The target is the sporulation initiation factor Spo0A C-terminal domain-containing protein from Pumilibacter.

Target sequence: MEKQVTRMTVQRLLISLGVTPKSNGYRYLTSAIMIKLEKRPGDVTMLRLCEQLGAENNATAASVERSMRFAIERAYNLNKLSGINDLFNAYVITKSPTLSDFIMYLVEYLDSFYQFDDLRIV

Starting minibinder sequence: NEMFREIGRYLSGEQTAEVRRLYDRLGTREKRRSFAATFRVVKHDFADKGDLAATYRNLVIAAENLAAQ

Predicted structure:
């Protein structure tokens, strides 16, 4: 029953939401979401996540966090994050989301609607 | 049950009963799982803002949209 979520799955979702491959945050957000999908809620703090990604990419945790936040804010300012409302058929995005909330929104979608409704992701 | 206990923290008893009625009519486990995911997303945002009317409206919309699928 459950579909495999791959890095390509996450990347296509991010692109549809205005987080483009040209952004440093794109690579980090892809990895962050994959890590969160493999863990139970609460198993990985945002600090530890950014530290892990920093170590893997020869960057500080702060730089990783900033790159991800910037990509999200840019997508919001381009009016691309309203696509999250379409994913949930609800008014989820009312302002620019925090990094933690953005990751949670995508993880919740990938663990629910995506598993049962292929038409929402190409 | 745990989810509706938590929903009751944001909504009146009448509102909670209406949302439960809509939820019970979803008909499939998949729709109910998707509703629960939507609640977790919507709840997080509204817990910070205290907008209880928007919370109720979002849950009704979510249940109605899932029922229509």
């Amino acid at each position: 029953m459950e579909k495999q979520v791959t890095r390509m799955t996450v990347q296509r979702l991010l692109i549809s939401l205005g987080v483009t491959p040209k952004s440093n945050g794109y690579r980090y957000l892809t990895s962050a979401i994959m890590i969160k999908l493999e863990k139970r809620p609460g198993d990985v703090t945002m600090l530890r996540l950014c530290e892990q990604l920093g170590a893997e990419n020869n960057a500080t945790a702060a730089s990783v966090e900033r790159s991800m936040r910037f990509a999200i804010e840019r997508a919001y300012n381009l009016n691309k994050l309203s696509g999250i409302n379409d994913l949930f058929n609800a008014y989820v995005i009312t302002k620019s989301p925090t990094l933690s909330d953005f990751i949670m929104y995508l993880v919740e979608y990938l663990d629910s609607f995506y598993q049962f409704d292929d038409l929402r992701i190409v | 049950n745990e989810m509706f206990r938590e929903i009751g923290r944001y909504l009146s008893g009448e509102q909670t009963a209406e949302v439960r009625r809509l939820y019970d009519r979803l008909g499939t486990r998949e729709k109910r799982r998707s509703f629960a995911a939507t609640f977790r997303v919507v709840k997080h945002d509204f817990a910070d803002k205290g907008d209880l009317a928007a919370t109720y409206r979002n849950l009704v919309i979510a249940a109605e949209n899932l029922a229509a699928q």

All complexes here are computer models, and the binding outcomes are predicted from them, not measured.

The first mutant puts isoleucine in place of Val42, a residue on binder helix 3 that only grazes the target's Val92. It ranks worse than the starting design, which remains the baseline. The mutant has no reliable placement on the target, so contacts cannot explain the loss.

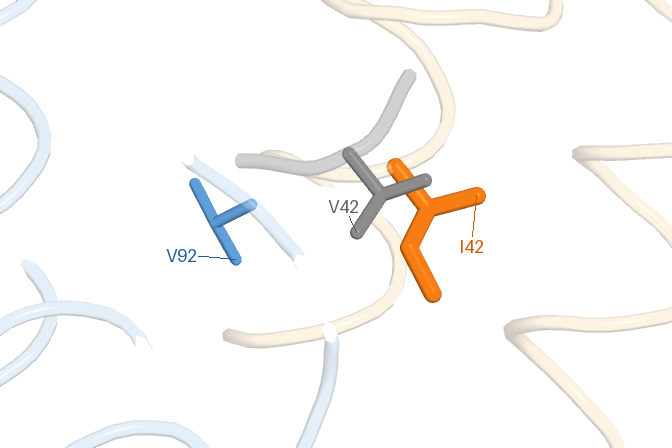
Isoleucine in place of Val42 near target Val92, with the old side chain gray, the new one orange and target residues blue. In every panel, a dashed line is a polar contact in that particular model; the description keeps to bonds found in a majority of the models.

On helix 4, the binder's Asn58 rests against target Tyr91 and hydrogen bonds to its backbone. Histidine in place of Asn58 is expected to reduce affinity greatly. No dependable complex emerges, perhaps because a rigid ring cannot offer that hydrogen bond at the same angle.

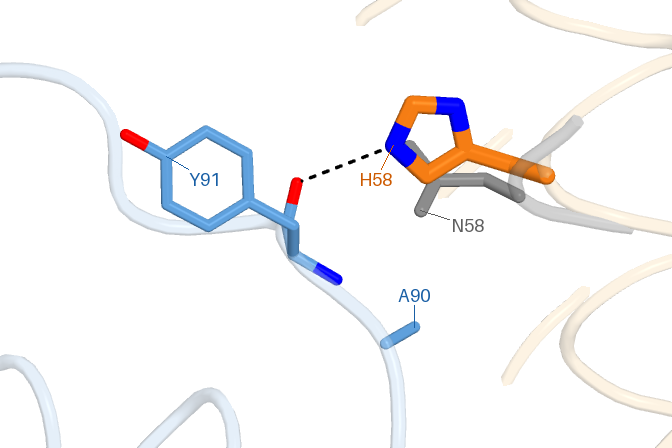
Histidine in place of Asn58, beside target Ala90 and Tyr91.

Tryptophan in place of Lys49 removes a helix 3 side chain that hydrogen bonds to target Thr94 and lies against the similarly charged Lys95. This mutant ranks far worse, and its binding mode is uncertain. Any relief from charge repulsion may be outweighed by the lost bond and added bulk.

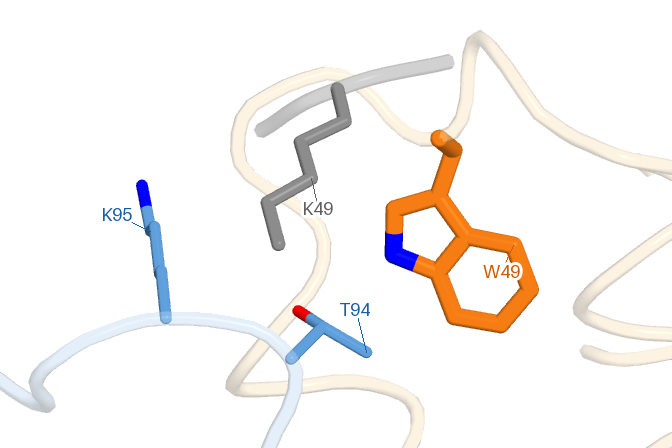
Tryptophan in place of Lys49, overlaid on the baseline's pose near target Thr94 and Lys95.

Next comes isoleucine in place of Thr38, which sits on helix 3 and brushes target Phe88, Ala90 and Phe113. The result is a much poorer predicted binder with no well-defined pose. The site may need threonine's hydroxyl or its smaller size.

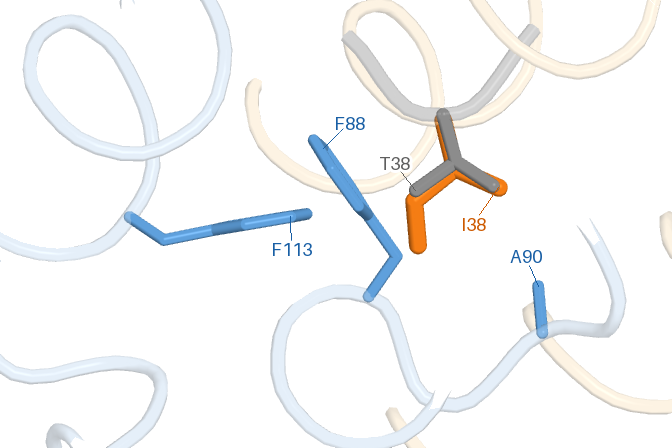
Isoleucine in place of Thr38, with target Phe88, Ala90 and Phe113.

Aspartate in place of Asn58 keeps the shape of the residue that bonds to the target's Tyr91 backbone, but makes its amide an acid. The modelled interface deteriorates sharply, leaving no trustworthy contacts. Charged aspartate cannot donate a hydrogen bond, which would matter if the partner is the backbone carbonyl.

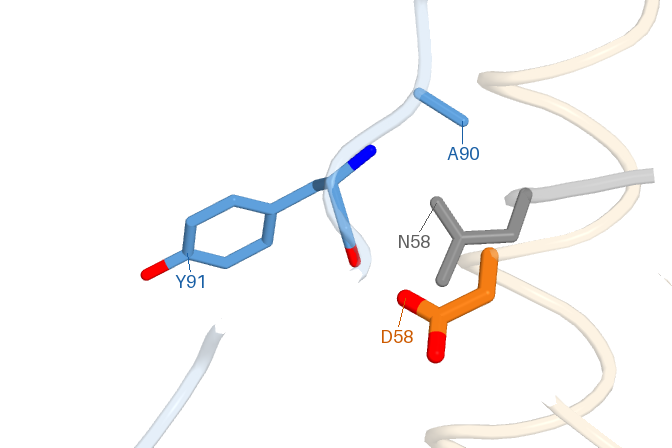
Aspartate in place of Asn58, next to target Ala90 and Tyr91.

Glutamine in place of Asn58 lengthens that same Tyr91-contacting side chain by a methylene. The edit is expected to enhance affinity, and this mutant becomes the baseline. Gln58 keeps both the backbone hydrogen bond and the packing with target Tyr91, and also reaches Ala90. Probably the longer arm presents the same amide with a better fit.

Elsewhere, binder Thr38 now settles against target Phe88 and bonds to its backbone, while binder Leu66 meets target Asn89. In exchange, binder Glu30 leaves target Phe116, and binder Arg33 loses its salt bridge to target Glu2 and its bond to the Asp111 backbone.

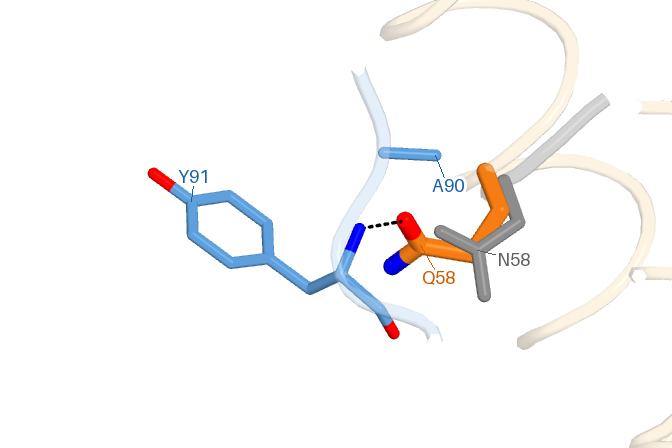
Glutamine in place of Asn58, beside target Ala90 and Tyr91.

Phenylalanine in place of Gln58 offers an aromatic ring where glutamine touches target Ala90 and Tyr91. It ranks far worse than the new baseline and cannot be positioned with confidence. The likely cost is the backbone hydrogen bond, which a phenyl ring cannot make.

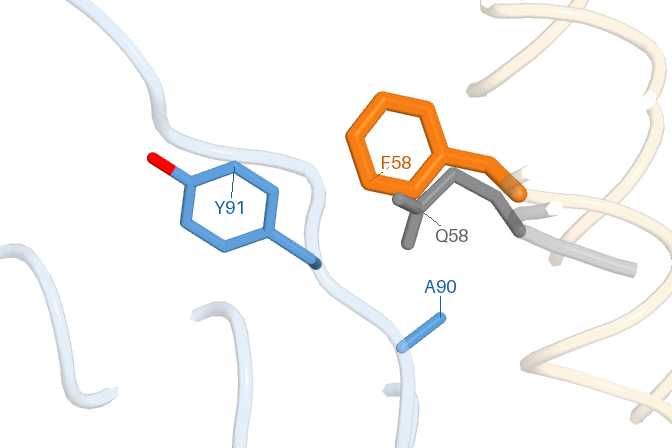
Phenylalanine in place of Gln58, with target Ala90 and Tyr91.

The binder's His44, on helix 3, hydrogen bonds to target Asp101 and leans on Met104. With leucine in place of His44, the modelled interface deteriorates badly and no settled arrangement remains. Leucine could suit the methionine, but presumably leaves the aspartate without its polar partner.

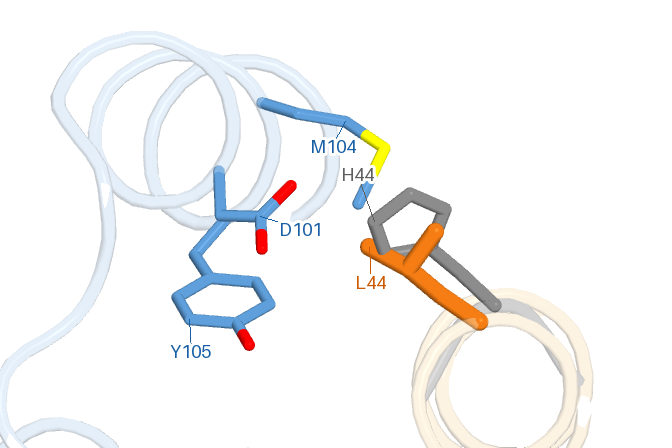
Leucine in place of His44, facing target Asp101, Met104 and Tyr105.

Tyrosine in place of Asp45 changes the neighbouring binder residue, which in the baseline contacts and hydrogen bonds to target Tyr105, close to the negative charge of Asp101. This is a far poorer predicted binder. Its pose is unresolved, though a plausible reading is that the ring is too large, even with the repulsion gone.

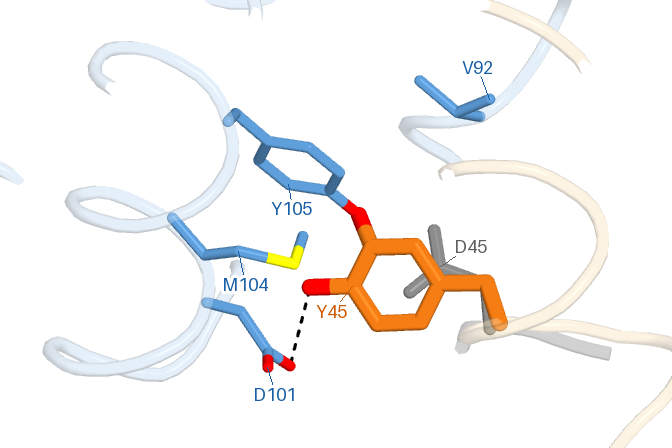
Tyrosine in place of Asp45, among target Val92, Asp101, Met104 and Tyr105.

Tryptophan in place of Arg29 alters a helix 3 position that has no lasting contact with the target. The mutant ranks worse. Tryptophan finds no consistent partner either, so direct contacts do not account for the result.

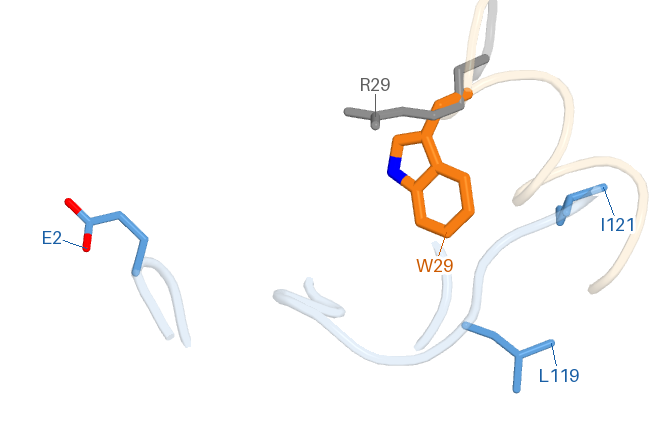
Tryptophan in place of Arg29, shown with target Glu2, Leu119 and Ile121.

One helical turn along, binder Arg33 hydrogen bonds to the backbone of target Ser112 in the baseline. Phenylalanine in place of Arg33 is expected to reduce affinity substantially. The model gives no firm docking, possibly because this spot needs a flexible side chain with a polar tip.

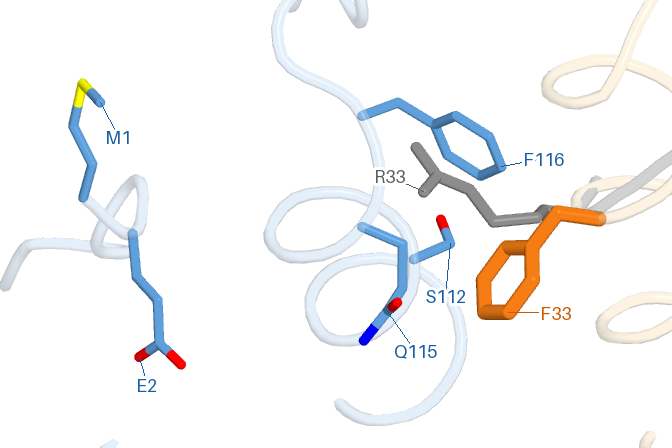
Phenylalanine in place of Arg33, with target Met1, Glu2, Ser112, Gln115 and Phe116.

Phenylalanine in place of Ala62 enlarges a helix 4 residue that lightly touches target Phe88, Asn89 and Ala90. It ranks far worse, with no credible bound orientation. There may simply be no room for a ring between the helix and this stretch of target.

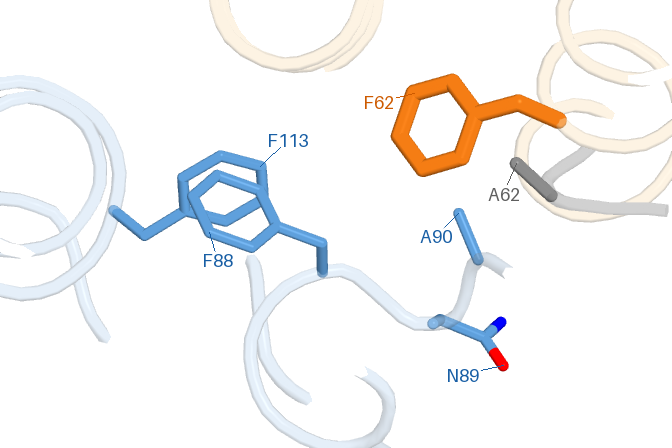
Phenylalanine in place of Ala62, near target Phe88, Asn89, Ala90 and Phe113.

Arginine in place of Gln58 exchanges the amide lying against target Ala90 and Tyr91 for a longer, positively charged donor. The modelled interface deteriorates severely, and new contacts cannot be assigned. This suggests that donating hydrogen bonds is not enough here, and that size or neutrality also matters.

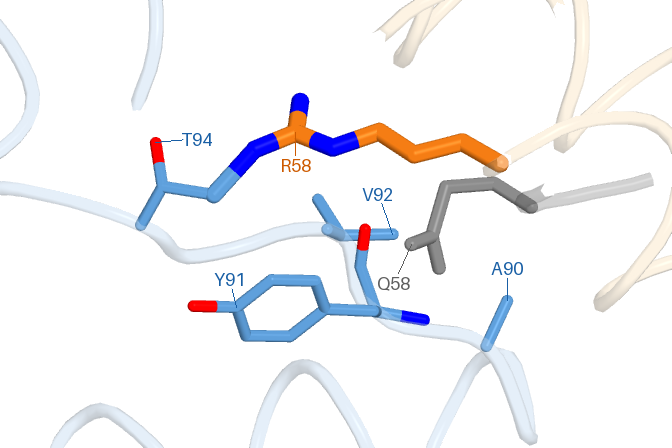
Arginine in place of Gln58, alongside target Ala90, Tyr91, Val92 and Thr94.

Valine in place of Ala62 adds two methyl groups where the binder skims target Phe88, Asn89 and Ala90. The mutant is a much poorer predicted binder and lacks a clear pose. Even modest bulk may crowd the site, and valine is also less favorable in a helix.

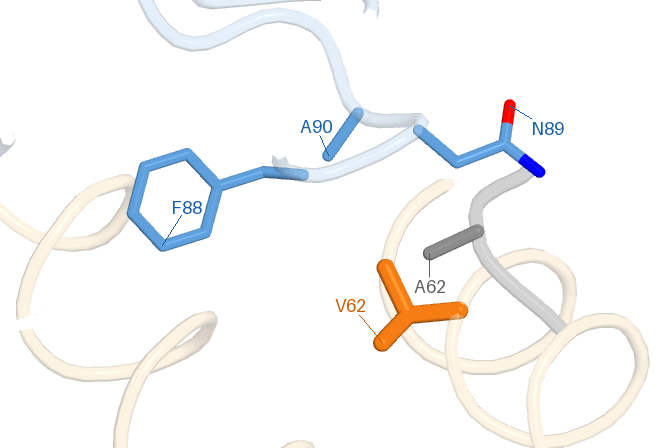
Valine in place of Ala62, with target Phe88, Asn89 and Ala90.

On helix 3, binder Phe46 makes only glancing contact with target Tyr91. Isoleucine in place of Phe46 ranks far worse and yields no reliable complex. So faint a contact hardly explains the drop, although the ring may support the binder's own fold.

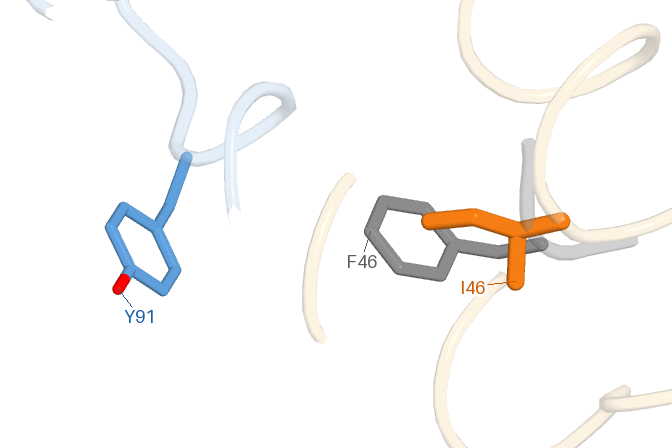
Isoleucine in place of Phe46, near target Tyr91.

Isoleucine in place of Thr38 returns, now in the Gln58 baseline, where the threonine sits against target Phe88 and bonds to its backbone. The edit is expected to reduce affinity greatly here too, and the binder's placement is doubtful. Both results are consistent with a need for a compact side chain bearing a hydroxyl.

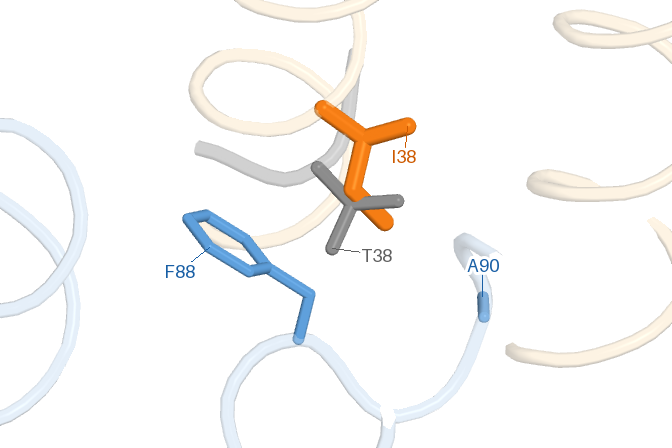
Isoleucine in place of Thr38, beside target Phe88 and Ala90.

Aspartate in place of Ser34 puts a charge on a helix 3 residue that lies against target Phe113. The modelled interface deteriorates steeply, with no definite geometry to inspect. A carboxylate would probably pay heavily for shedding water beside that nonpolar ring.

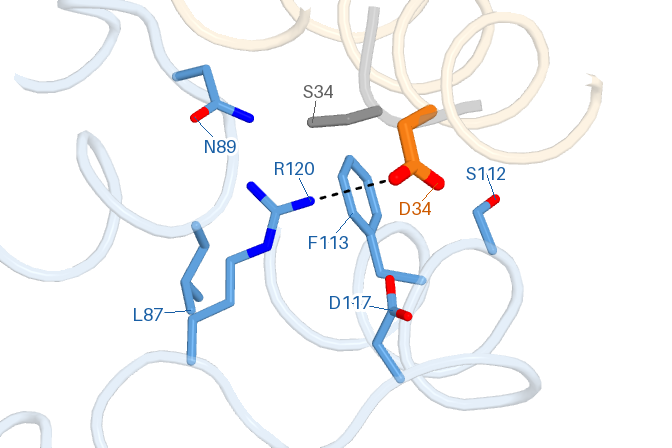
Aspartate in place of Ser34, with target Leu87, Asn89, Ser112, Phe113, Asp117 and Arg120.

Serine in place of Ala62 adds a hydroxyl at the binder's light contact with target Phe88, Asn89 and Ala90. It ranks far worse and has no convincing pose. Since aromatic, branched and small polar replacements all lose, the site seems to allow little beyond a methyl group.

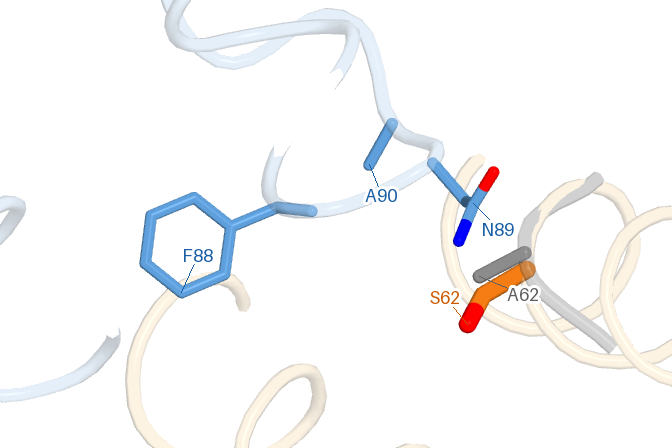
Serine in place of Ala62, next to target Phe88, Asn89 and Ala90.

Valine in place of Asp45 removes the binder carboxylate that bonds to target Tyr105 and sits near Asp101. This mutant is a far better predicted binder and becomes the baseline. Val45 rests against Tyr105 without the hydrogen bond, while binder His44 gains packing with target Asp101, and binder Phe46 with target Thr94. Valine probably relieves the charge repulsion while fitting a space that tyrosine, also uncharged, could not.

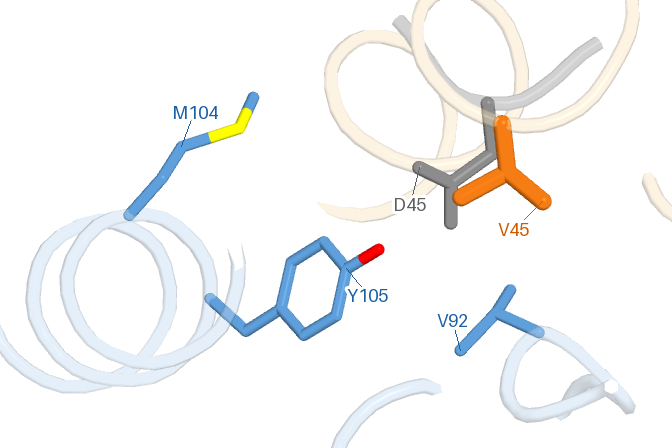
Valine in place of Asp45, among target Val92, Met104 and Tyr105.

The best design overall carries glutamine in place of Asn58 and valine in place of Asp45. It ranks far better than the start, and its interface is modelled with confidence.

Final sequence: NEMFREIGRYLSGEQTAEVRRLYDRLGTREKRRSFAATFRVVKHVFADKGDLAATYRQLVIAAENLAAQ

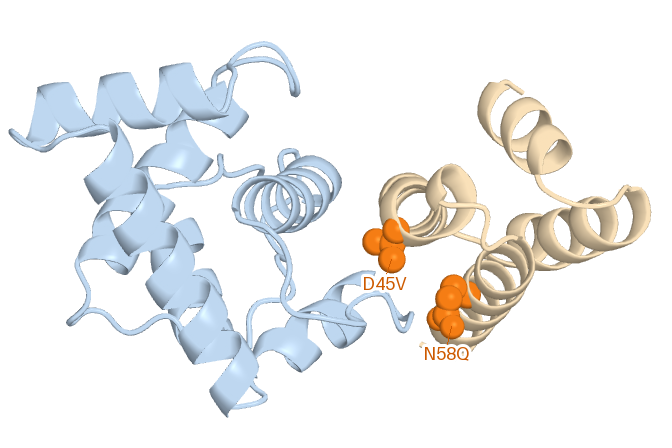
The final complex, with the target pale blue, the binder pale orange and the side chains changed from the start as orange spheres.

Against this target, the predictions favor compact nonpolar side chains in the middle of binder helix 3, with Val41 meeting target Phe88, Val92, Tyr105 and Glu108, and Val45 meeting Tyr105. Polar partners surround them: binder His44 bonds to target Asp101, binder Arg40 pairs with target Glu108, and binder Thr38 bonds to the target's Phe88 backbone. Earlier in that helix, Glu30 and Arg33 lie against target Phe116.

Along the target loop from Asn89 to Tyr91, the models favor neutral amides that bond to the backbone. Glutamine is the best residue tried at binder position 58, facing Tyr91, and binder Asn65 plays a similar part at Asn89. The binder's Ile61 adds packing against Tyr91, while its Leu66 and Gln69 engage Asn89. Positions 30, 40, 41, 61, 65, 66 and 69 are never edited, so their roles rest on modelled contacts alone.

The predictions disfavor rings or charges at binder position 58, an acid at 34 or 45, large aromatics at 45 or 49, anything bigger than alanine at 62, and the hydrophobic replacements tried at 33, 38 and 44. They also favor keeping the binder's Arg29, Val42 and Phe46, where little contact with the target does not make a residue free to change.